Interviewer: The target is a BFN domain-containing protein from a Marinimicrobia bacterium.

Target sequence: MINVEVNKISYHPPSKGYAVLLQELGGNKQLPIVVGSNEAQAIALAYEGIEMPRPMTHDLLNEIIDSFEAKISKIIINNLSKGTFFAQVFIRTKNNTEIKIDSRPSDAIAIALKSLAPIFATK

Starting binder: QSELIREAREVYFRAAREFGDNPRAAMLFFLFEFRDQFPDKYDLSDEELRRLARKFQEEYEKYKEEERNQ

Backbone model:
């Protein structure tokens, strides 16, 4: 399991989607994840630190988590099979228990960027 | 004036009207919306699109200033 950061988001013409490039912190490994336009936009907003006048969906999710006095402790990006990924969002409750929630990689990345939670990838 | 410039300006001005005085948000929306609206019509890099948007941002600010001075 390696600690990663979002390096860049690039348009990917063959899929008419976007590649979110995850870069290993302190290393040379890279993991591209192809997502759709709406998913890339959400990640890009979080990556650039752009705040909208009204909460976007991922802002609302973080506000809901905060209202239960919980916080996102980390996310993990897992490879199911060649090129297929899923994510797990880890939430620490106020009672110091840990909840694990299944998520799309794009949603997990956006939430982690907005909450400044560490991102990890397996393999 | 080319069709590219007309179409791109229209997308940018729509983004700028929606996001008010947040040029970073207007730029981000422009980049995604332009590619969504014209997915195979133009072969432009993100840098080229950002350069166009900066010019449109200047045009939009002058337009707003003229409206306030009426």
């Amino acid at each position: 399991m390696i600690n990663v950061e979002v390096n860049k988001i690039s348009y990917h013409p063959p899929s008419k989607g976007y590649a979110v490039l995850l870069q290993e912190l302190g290393g040379n490994k890279q993991l591209p994840i192809v997502v759709g336009s709406n998913e890339a936009q959400a990640i890009a907003l979080a990556y650039e630190g752009i705040e909208m006048p009204r909460p976007m969906t991922h802002d609302l999710l973080n506000e809901i988590i905060d209202s239960f006095e919980a916080k996102i402790s980390k996310i993990i990006i897992n490879n199911l099979s060649k090129g297929t990924f899923f994510a797990q969002v880890f939430i620490r409750t106020k009672n110091n228990t840990e909840i694990k929630i299944d998520s799309r990689p794009s949603d997990a990345i956006a939430i982690a960027l907005k909450s400044l939670a560490p991102i990890f990838a397996t393999k | 004036q080319s069709e590219l410039i007309r179409e791109a300006r229209e997308v940018y001005f729509r983004a700028a009207r929606e996001f008010g005085d947040n040029p970073r948000a207007a730029m981000l929306f422009f980049l995604f919306e332009f590619r969504d609206q014209f997915p195979d019509k133009y072969d432009l890099s993100d840098e080229e699109l950002r350069r166009l948007a900066r010019k449109f941002q200047e045009e939009y600010e002058k337009y707003k200033e003229e409206e306030r001075n009426q």

Designer: All structures and binding changes here are a computational model's predictions, not measurements.

Interviewer: The first mutant changes the binder's aspartate 36 to alanine and aspartate 46 to proline. What happens?

Designer: Asp36 hydrogen-bonds to the target's Ser37, while Asp46, in helix 3, has no lasting target contact. Predicted affinity decreases, and the binder can't be placed reliably. Losing the hydrogen bond may matter, but proline could also disturb its helix.

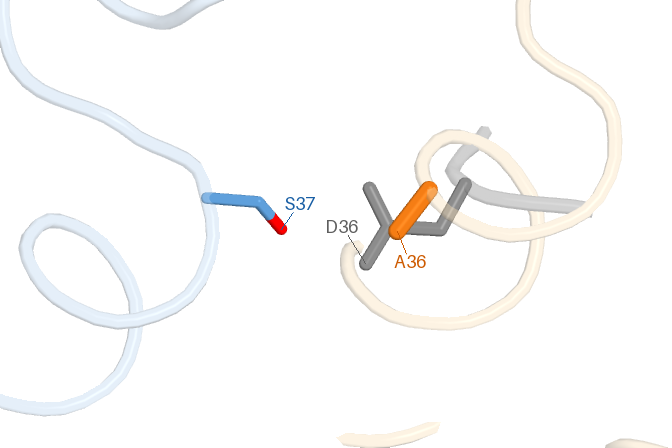
Aspartate 36 to alanine beside target Ser37, with the old side chain gray, the new one orange and target residues blue. In every panel, a dashed line is a polar contact in that particular model; the text follows the consensus of the predictions, so the two can differ.

Interviewer: What about glutamate 18 to lysine with asparagine 22 to valine?

Designer: The binder's Glu18, in helix 1, doesn't engage the target, and its loop residue Asn22 grazes target Ile50 and Glu51. Computed binding goes up, so both swaps stay. Val22 rests against target Met52 and Pro53, while Lys18 finds no partner. Valine plausibly suits that nonpolar patch, though neither swap is tested alone.

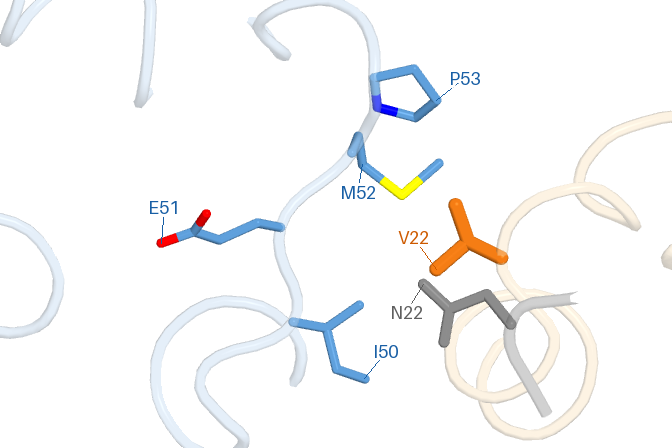
Asparagine 22 to valine, with target Ile50, Glu51, Met52 and Pro53.

Interviewer: And alanine 25 to isoleucine?

Designer: Ala25, in helix 2, sits against target Met52. Predicted affinity is much lower than for the best design so far. No dependable binding arrangement emerges, perhaps because the branched side chain has too little room.

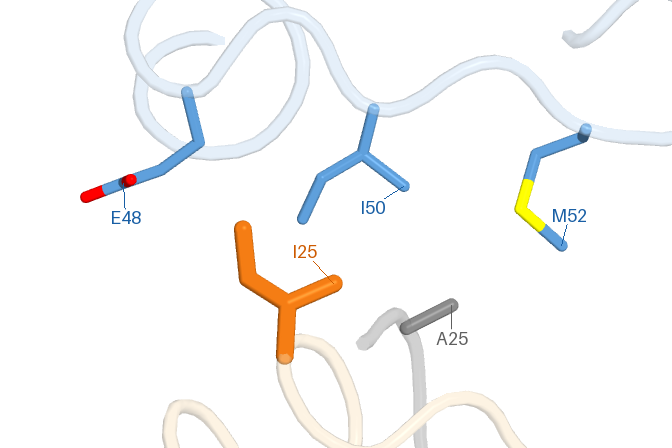
Alanine 25 to isoleucine, overlaid on the earlier pose, with target Glu48, Ile50 and Met52.

Interviewer: How does arginine 35 to tyrosine fare?

Designer: Arg35, also in helix 2, lies against target Tyr11. The modelled interaction gets stronger, and the swap is kept. Tyr35 touches the same residue, and target Tyr18 gains hydrogen bonds to the binder's Asp36 and Phe32 backbone. Pairing two aromatic rings may seat the helix better.

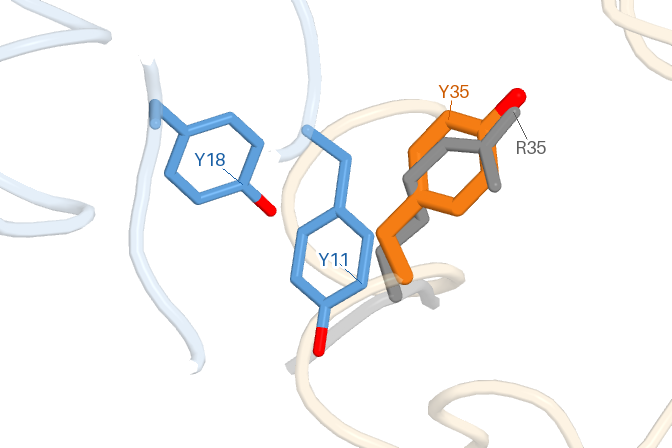
Arginine 35 to tyrosine, with target Tyr11 and Tyr18.

Interviewer: Next, glutamate 33 to lysine and proline 39 to asparagine?

Designer: Both are in helix 2, where Glu33 makes no consistent target contact and Pro39 brushes target Tyr11. The pair is disfavored by the calculation. Asn39 lies more fully against Tyr11 and Lys33 stays unengaged, so the contacts don't explain the decline.

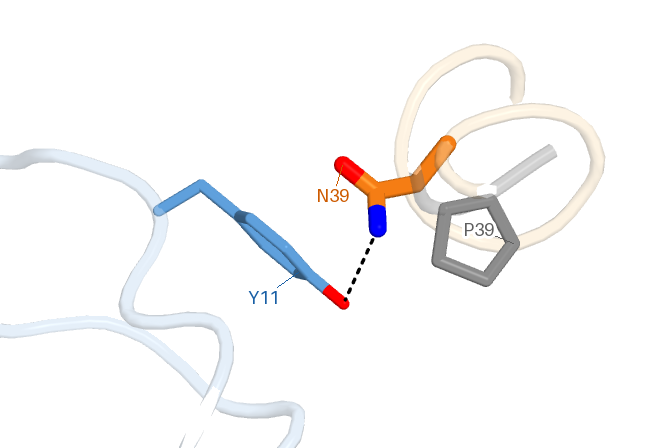
Proline 39 to asparagine, beside target Tyr11.

Interviewer: What does aspartate 36 to alanine do alone?

Designer: Asp36 now leans on target Tyr18 and hydrogen-bonds to both it and Ser37. Computed binding goes down sharply. The binder's placement becomes uncertain, probably because alanine's methyl group can accept neither bond.

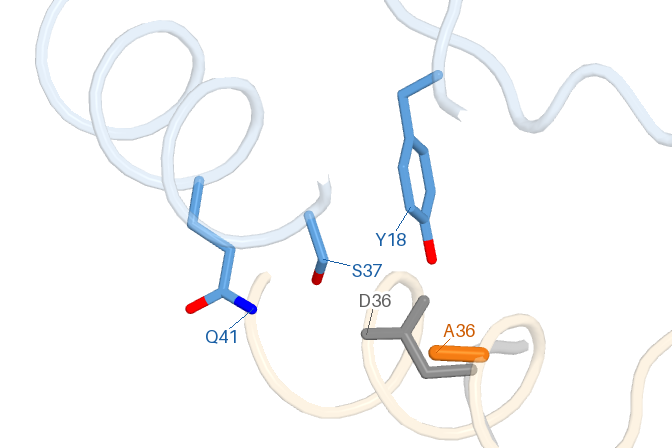
Aspartate 36 to alanine, with target Tyr18, Ser37 and Gln41.

Interviewer: And aspartate 36 to lysine?

Designer: The same bonds to target Tyr18 and Ser37 are at stake, and predicted affinity is far lower. Lys36 only skims Ser37, and the binder's Phe32 backbone loses its bond to Tyr18. Together with alanine, this suggests that the two target hydroxyls need a short hydrogen-bond acceptor.

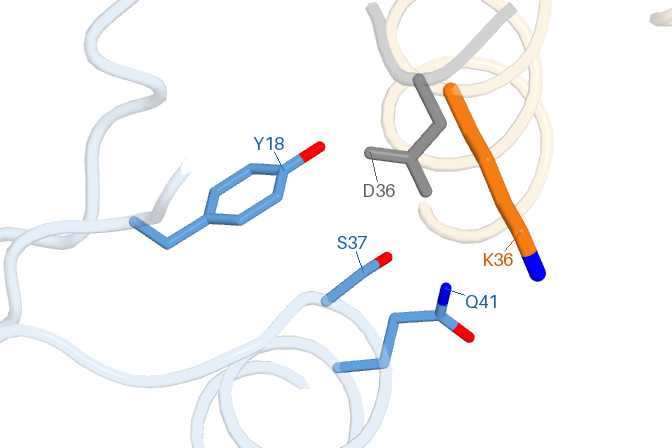
Aspartate 36 to lysine, with target Tyr18, Ser37 and Gln41.

Interviewer: What comes of phenylalanine 32 to methionine?

Designer: Phe32, midway along helix 2, nestles among target Tyr18, Ala40, Gln41 and Ala44. The modelled interaction gets much weaker. Met32 keeps the backbone bond to Tyr18 but misses Ala44, and the binder's Asp36 loses both hydrogen bonds. The rigid ring seems to fill this site and position its neighbors as a flexible chain cannot.

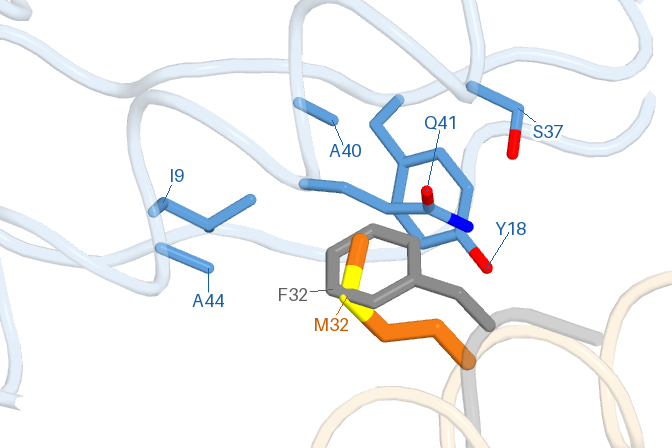
Phenylalanine 32 to methionine, with target Tyr18, Ser37, Ala40, Gln41 and Ala44.

Interviewer: Suppose it's phenylalanine 32 to glutamine, plus glutamate 33 to asparagine?

Designer: Phe32 occupies that same site, and Glu33 has no regular target partner. The calculation strongly disfavors this mutant and yields no trustworthy pose. A polar amide probably replaces the ring poorly, though Asn33 may contribute.

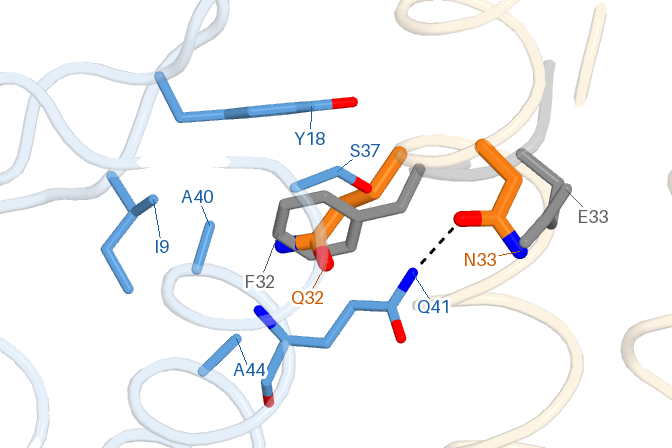
Phenylalanine 32 to glutamine and glutamate 33 to asparagine, with target Tyr18, Ala40, Gln41 and Ala44.

Interviewer: How about arginine 24 to tryptophan with aspartate 40 to leucine?

Designer: Early in helix 2, Arg24 forms a salt bridge with target Glu48, hydrogen-bonds to its backbone and lies against Ile50. At the other end, Asp40 lightly touches target Tyr11 and Pro13. Predicted affinity decreases steeply, leaving no convincing complex. Tryptophan is bulky and can't pair with glutamate's charge, but its effect can't be separated from leucine's.

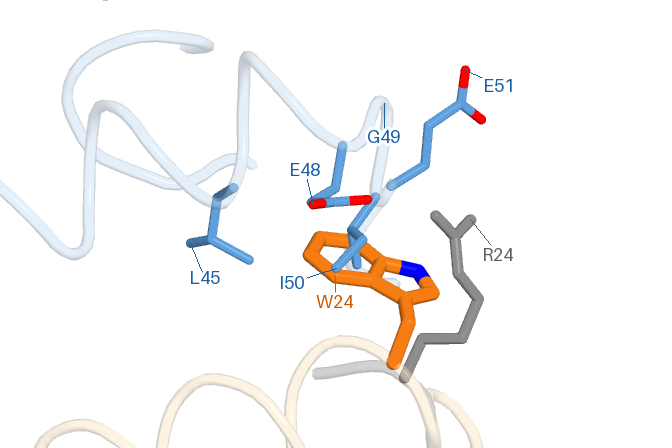
Arginine 24 to tryptophan, overlaid on the earlier pose, with target Leu45, Glu48 and Ile50.

Interviewer: And alanine 25 to leucine?

Designer: Ala25 is tucked against target Met52. Computed binding goes down a long way, with the binder's position unresolved. Leucine and isoleucine both add nonpolar bulk, so space is the likely limit.

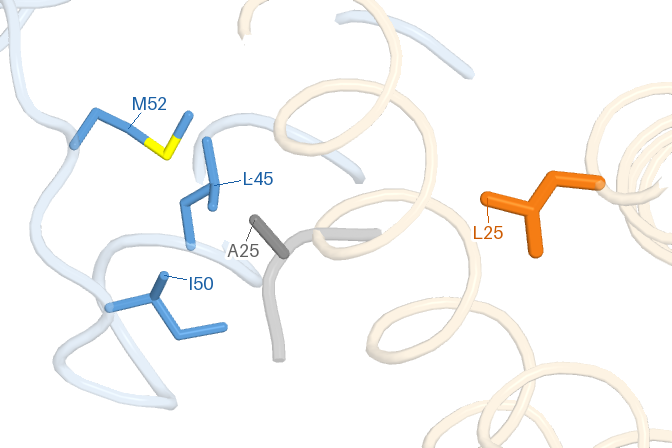
Alanine 25 to leucine, overlaid on the earlier pose, with target Leu45, Ile50 and Met52.

Interviewer: What happens with phenylalanine 19 to tyrosine?

Designer: Phe19 reaches target Met52 from helix 1. Predicted affinity increases, making this the best design so far. Tyr19 keeps that contact, and the binder's Leu28 picks up target Ile50. The hydroxyl shows no bond to the target, so a subtle shift in packing may be responsible.

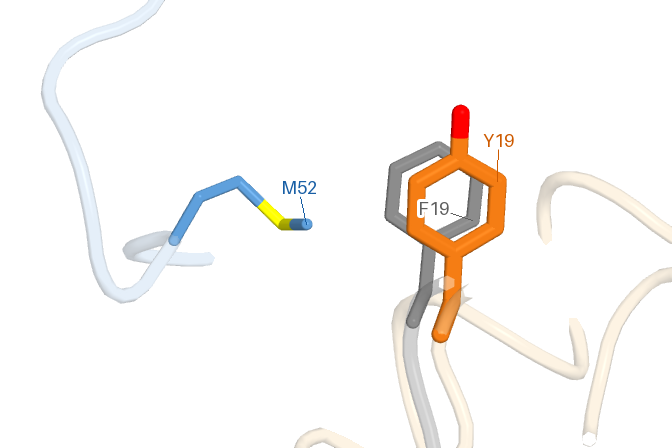
Phenylalanine 19 to tyrosine, beside target Met52.

Interviewer: Then arginine 24 to lysine and arginine 51 to glutamate?

Designer: Arg24 holds target Glu48 and Ile50, while the binder's Arg51, in helix 3, has no stable target contact. Predicted affinity is essentially unchanged, and neither swap is kept. Lys24 retains Ile50 without the bonds to Glu48, and the new glutamate stays unengaged. Those bonds may be dispensable, unless the second swap offsets their loss.

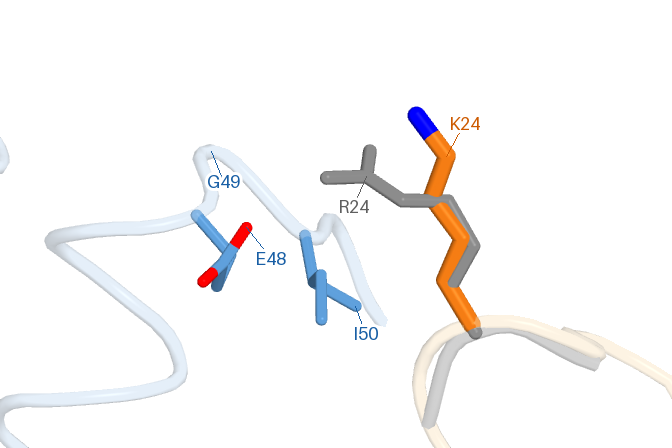
Arginine 24 to lysine, with target Glu48, Gly49 and Ile50.

Interviewer: What about proline 39 to serine with tyrosine 63 to glutamate?

Designer: Pro39 just reaches target Tyr11, and Tyr63, in helix 3, makes no sustained target contact. This mutant is favored by the calculation, and both swaps carry forward. Ser39 presses against Tyr11 and hydrogen-bonds to it, while Glu63 gains no partner. Asparagine made no such bond here, which could explain the difference, though each came with a second swap.

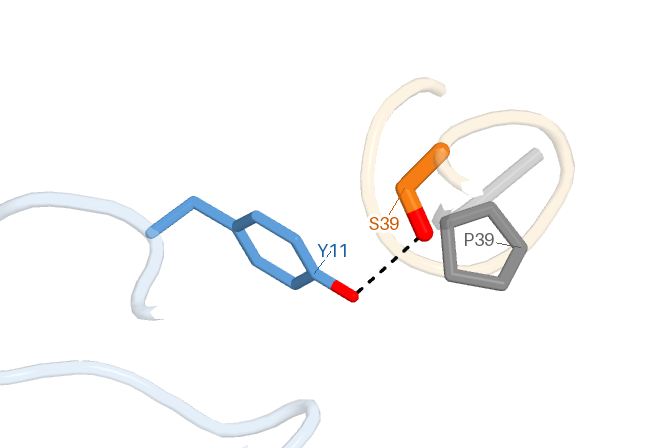
Proline 39 to serine, beside target Tyr11.

Interviewer: And valine 22 to glutamine with phenylalanine 29 to tyrosine?

Designer: Val22 rests on target Pro53, and Phe29, in helix 2, on target Gln41 and Leu45. The modelled interaction gets weaker. Tyr29 keeps both contacts, but Gln22 merely grazes target Glu51 and Pro53. Looser nonpolar packing at the loop is a plausible cause, although the added hydroxyl could also cost something.

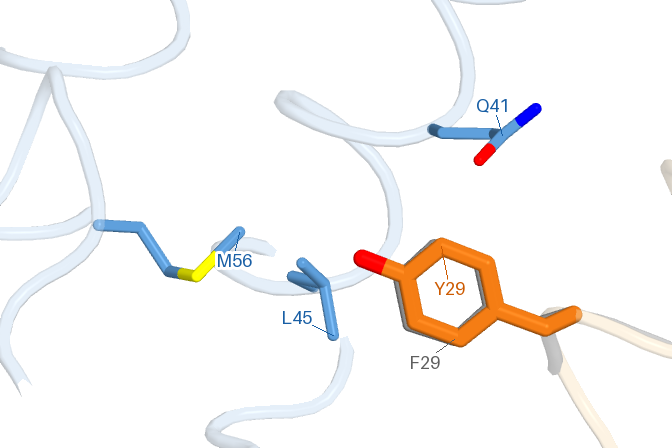
Phenylalanine 29 to tyrosine, with target Gln41, Leu45 and Met56.

Interviewer: How do valine 22 to alanine and arginine 24 to tyrosine fare?

Designer: Val22 meets target Pro53, and Arg24 engages target Glu48 and Ile50. Predicted affinity is much lower, and no reliable pose appears. Alanine may be too short for Pro53, and tyrosine, like tryptophan, may fit poorly at 24, but neither effect is isolated.

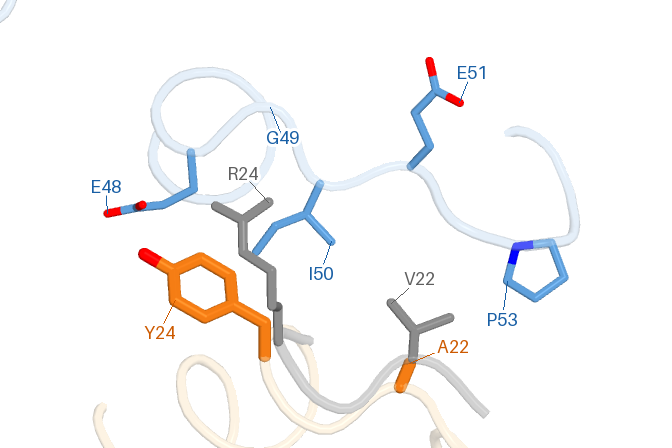
Valine 22 to alanine and arginine 24 to tyrosine, overlaid on the earlier pose, with target Glu48, Ile50 and Pro53.

Interviewer: Which design is best overall?

Designer: The one carrying Lys18, Tyr19, Val22, Tyr35, Ser39 and Glu63. Its predicted affinity is far higher than the starting binder's, and its interface is modelled with confidence.

Final sequence: QSELIREAREVYFRAARKYGDVPRAAMLFFLFEFYDQFSDKYDLSDEELRRLARKFQEEYEKEKEEERNQ

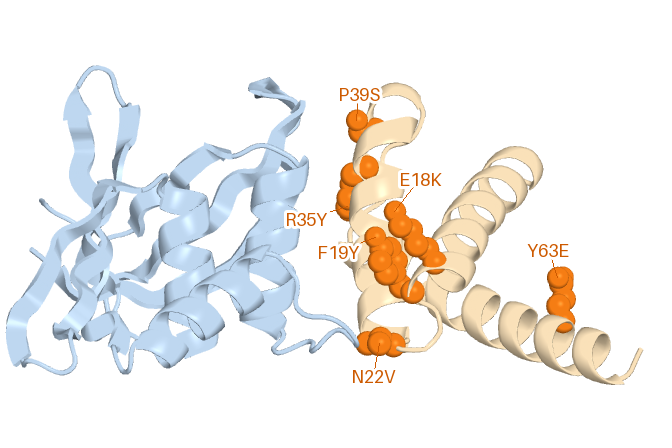
The final complex, with the target pale blue, the binder pale orange and side chains that differ from the start as orange spheres.

Interviewer: So what does this target want from a binder?

Designer: The predictions favor a nonpolar face on helix 2, with Phe32's ring among target Tyr18, Ala40, Gln41 and Ala44, and Leu28 and Phe29 around target Leu45. Beside it, they favor a short acceptor, Asp36, for target Tyr18 and Ser37. Target Tyr11 suits an aromatic at 35 and possibly a small hydroxyl at 39, while the binder's Asp40 pairs with target Lys16.

At the other end, the binder's Tyr19, small Ala25 and probably nonpolar Val22 suit target Met52 and Pro53. A long, positively charged side chain at 24 appears to fit near target Glu48 and Ile50.

The predictions argue against bulk at 25, losing the ring at 32, and alanine or lysine at 36. Less certainly, since those swaps come in pairs, they also disfavor aromatics at 24 and glutamine or alanine at 22.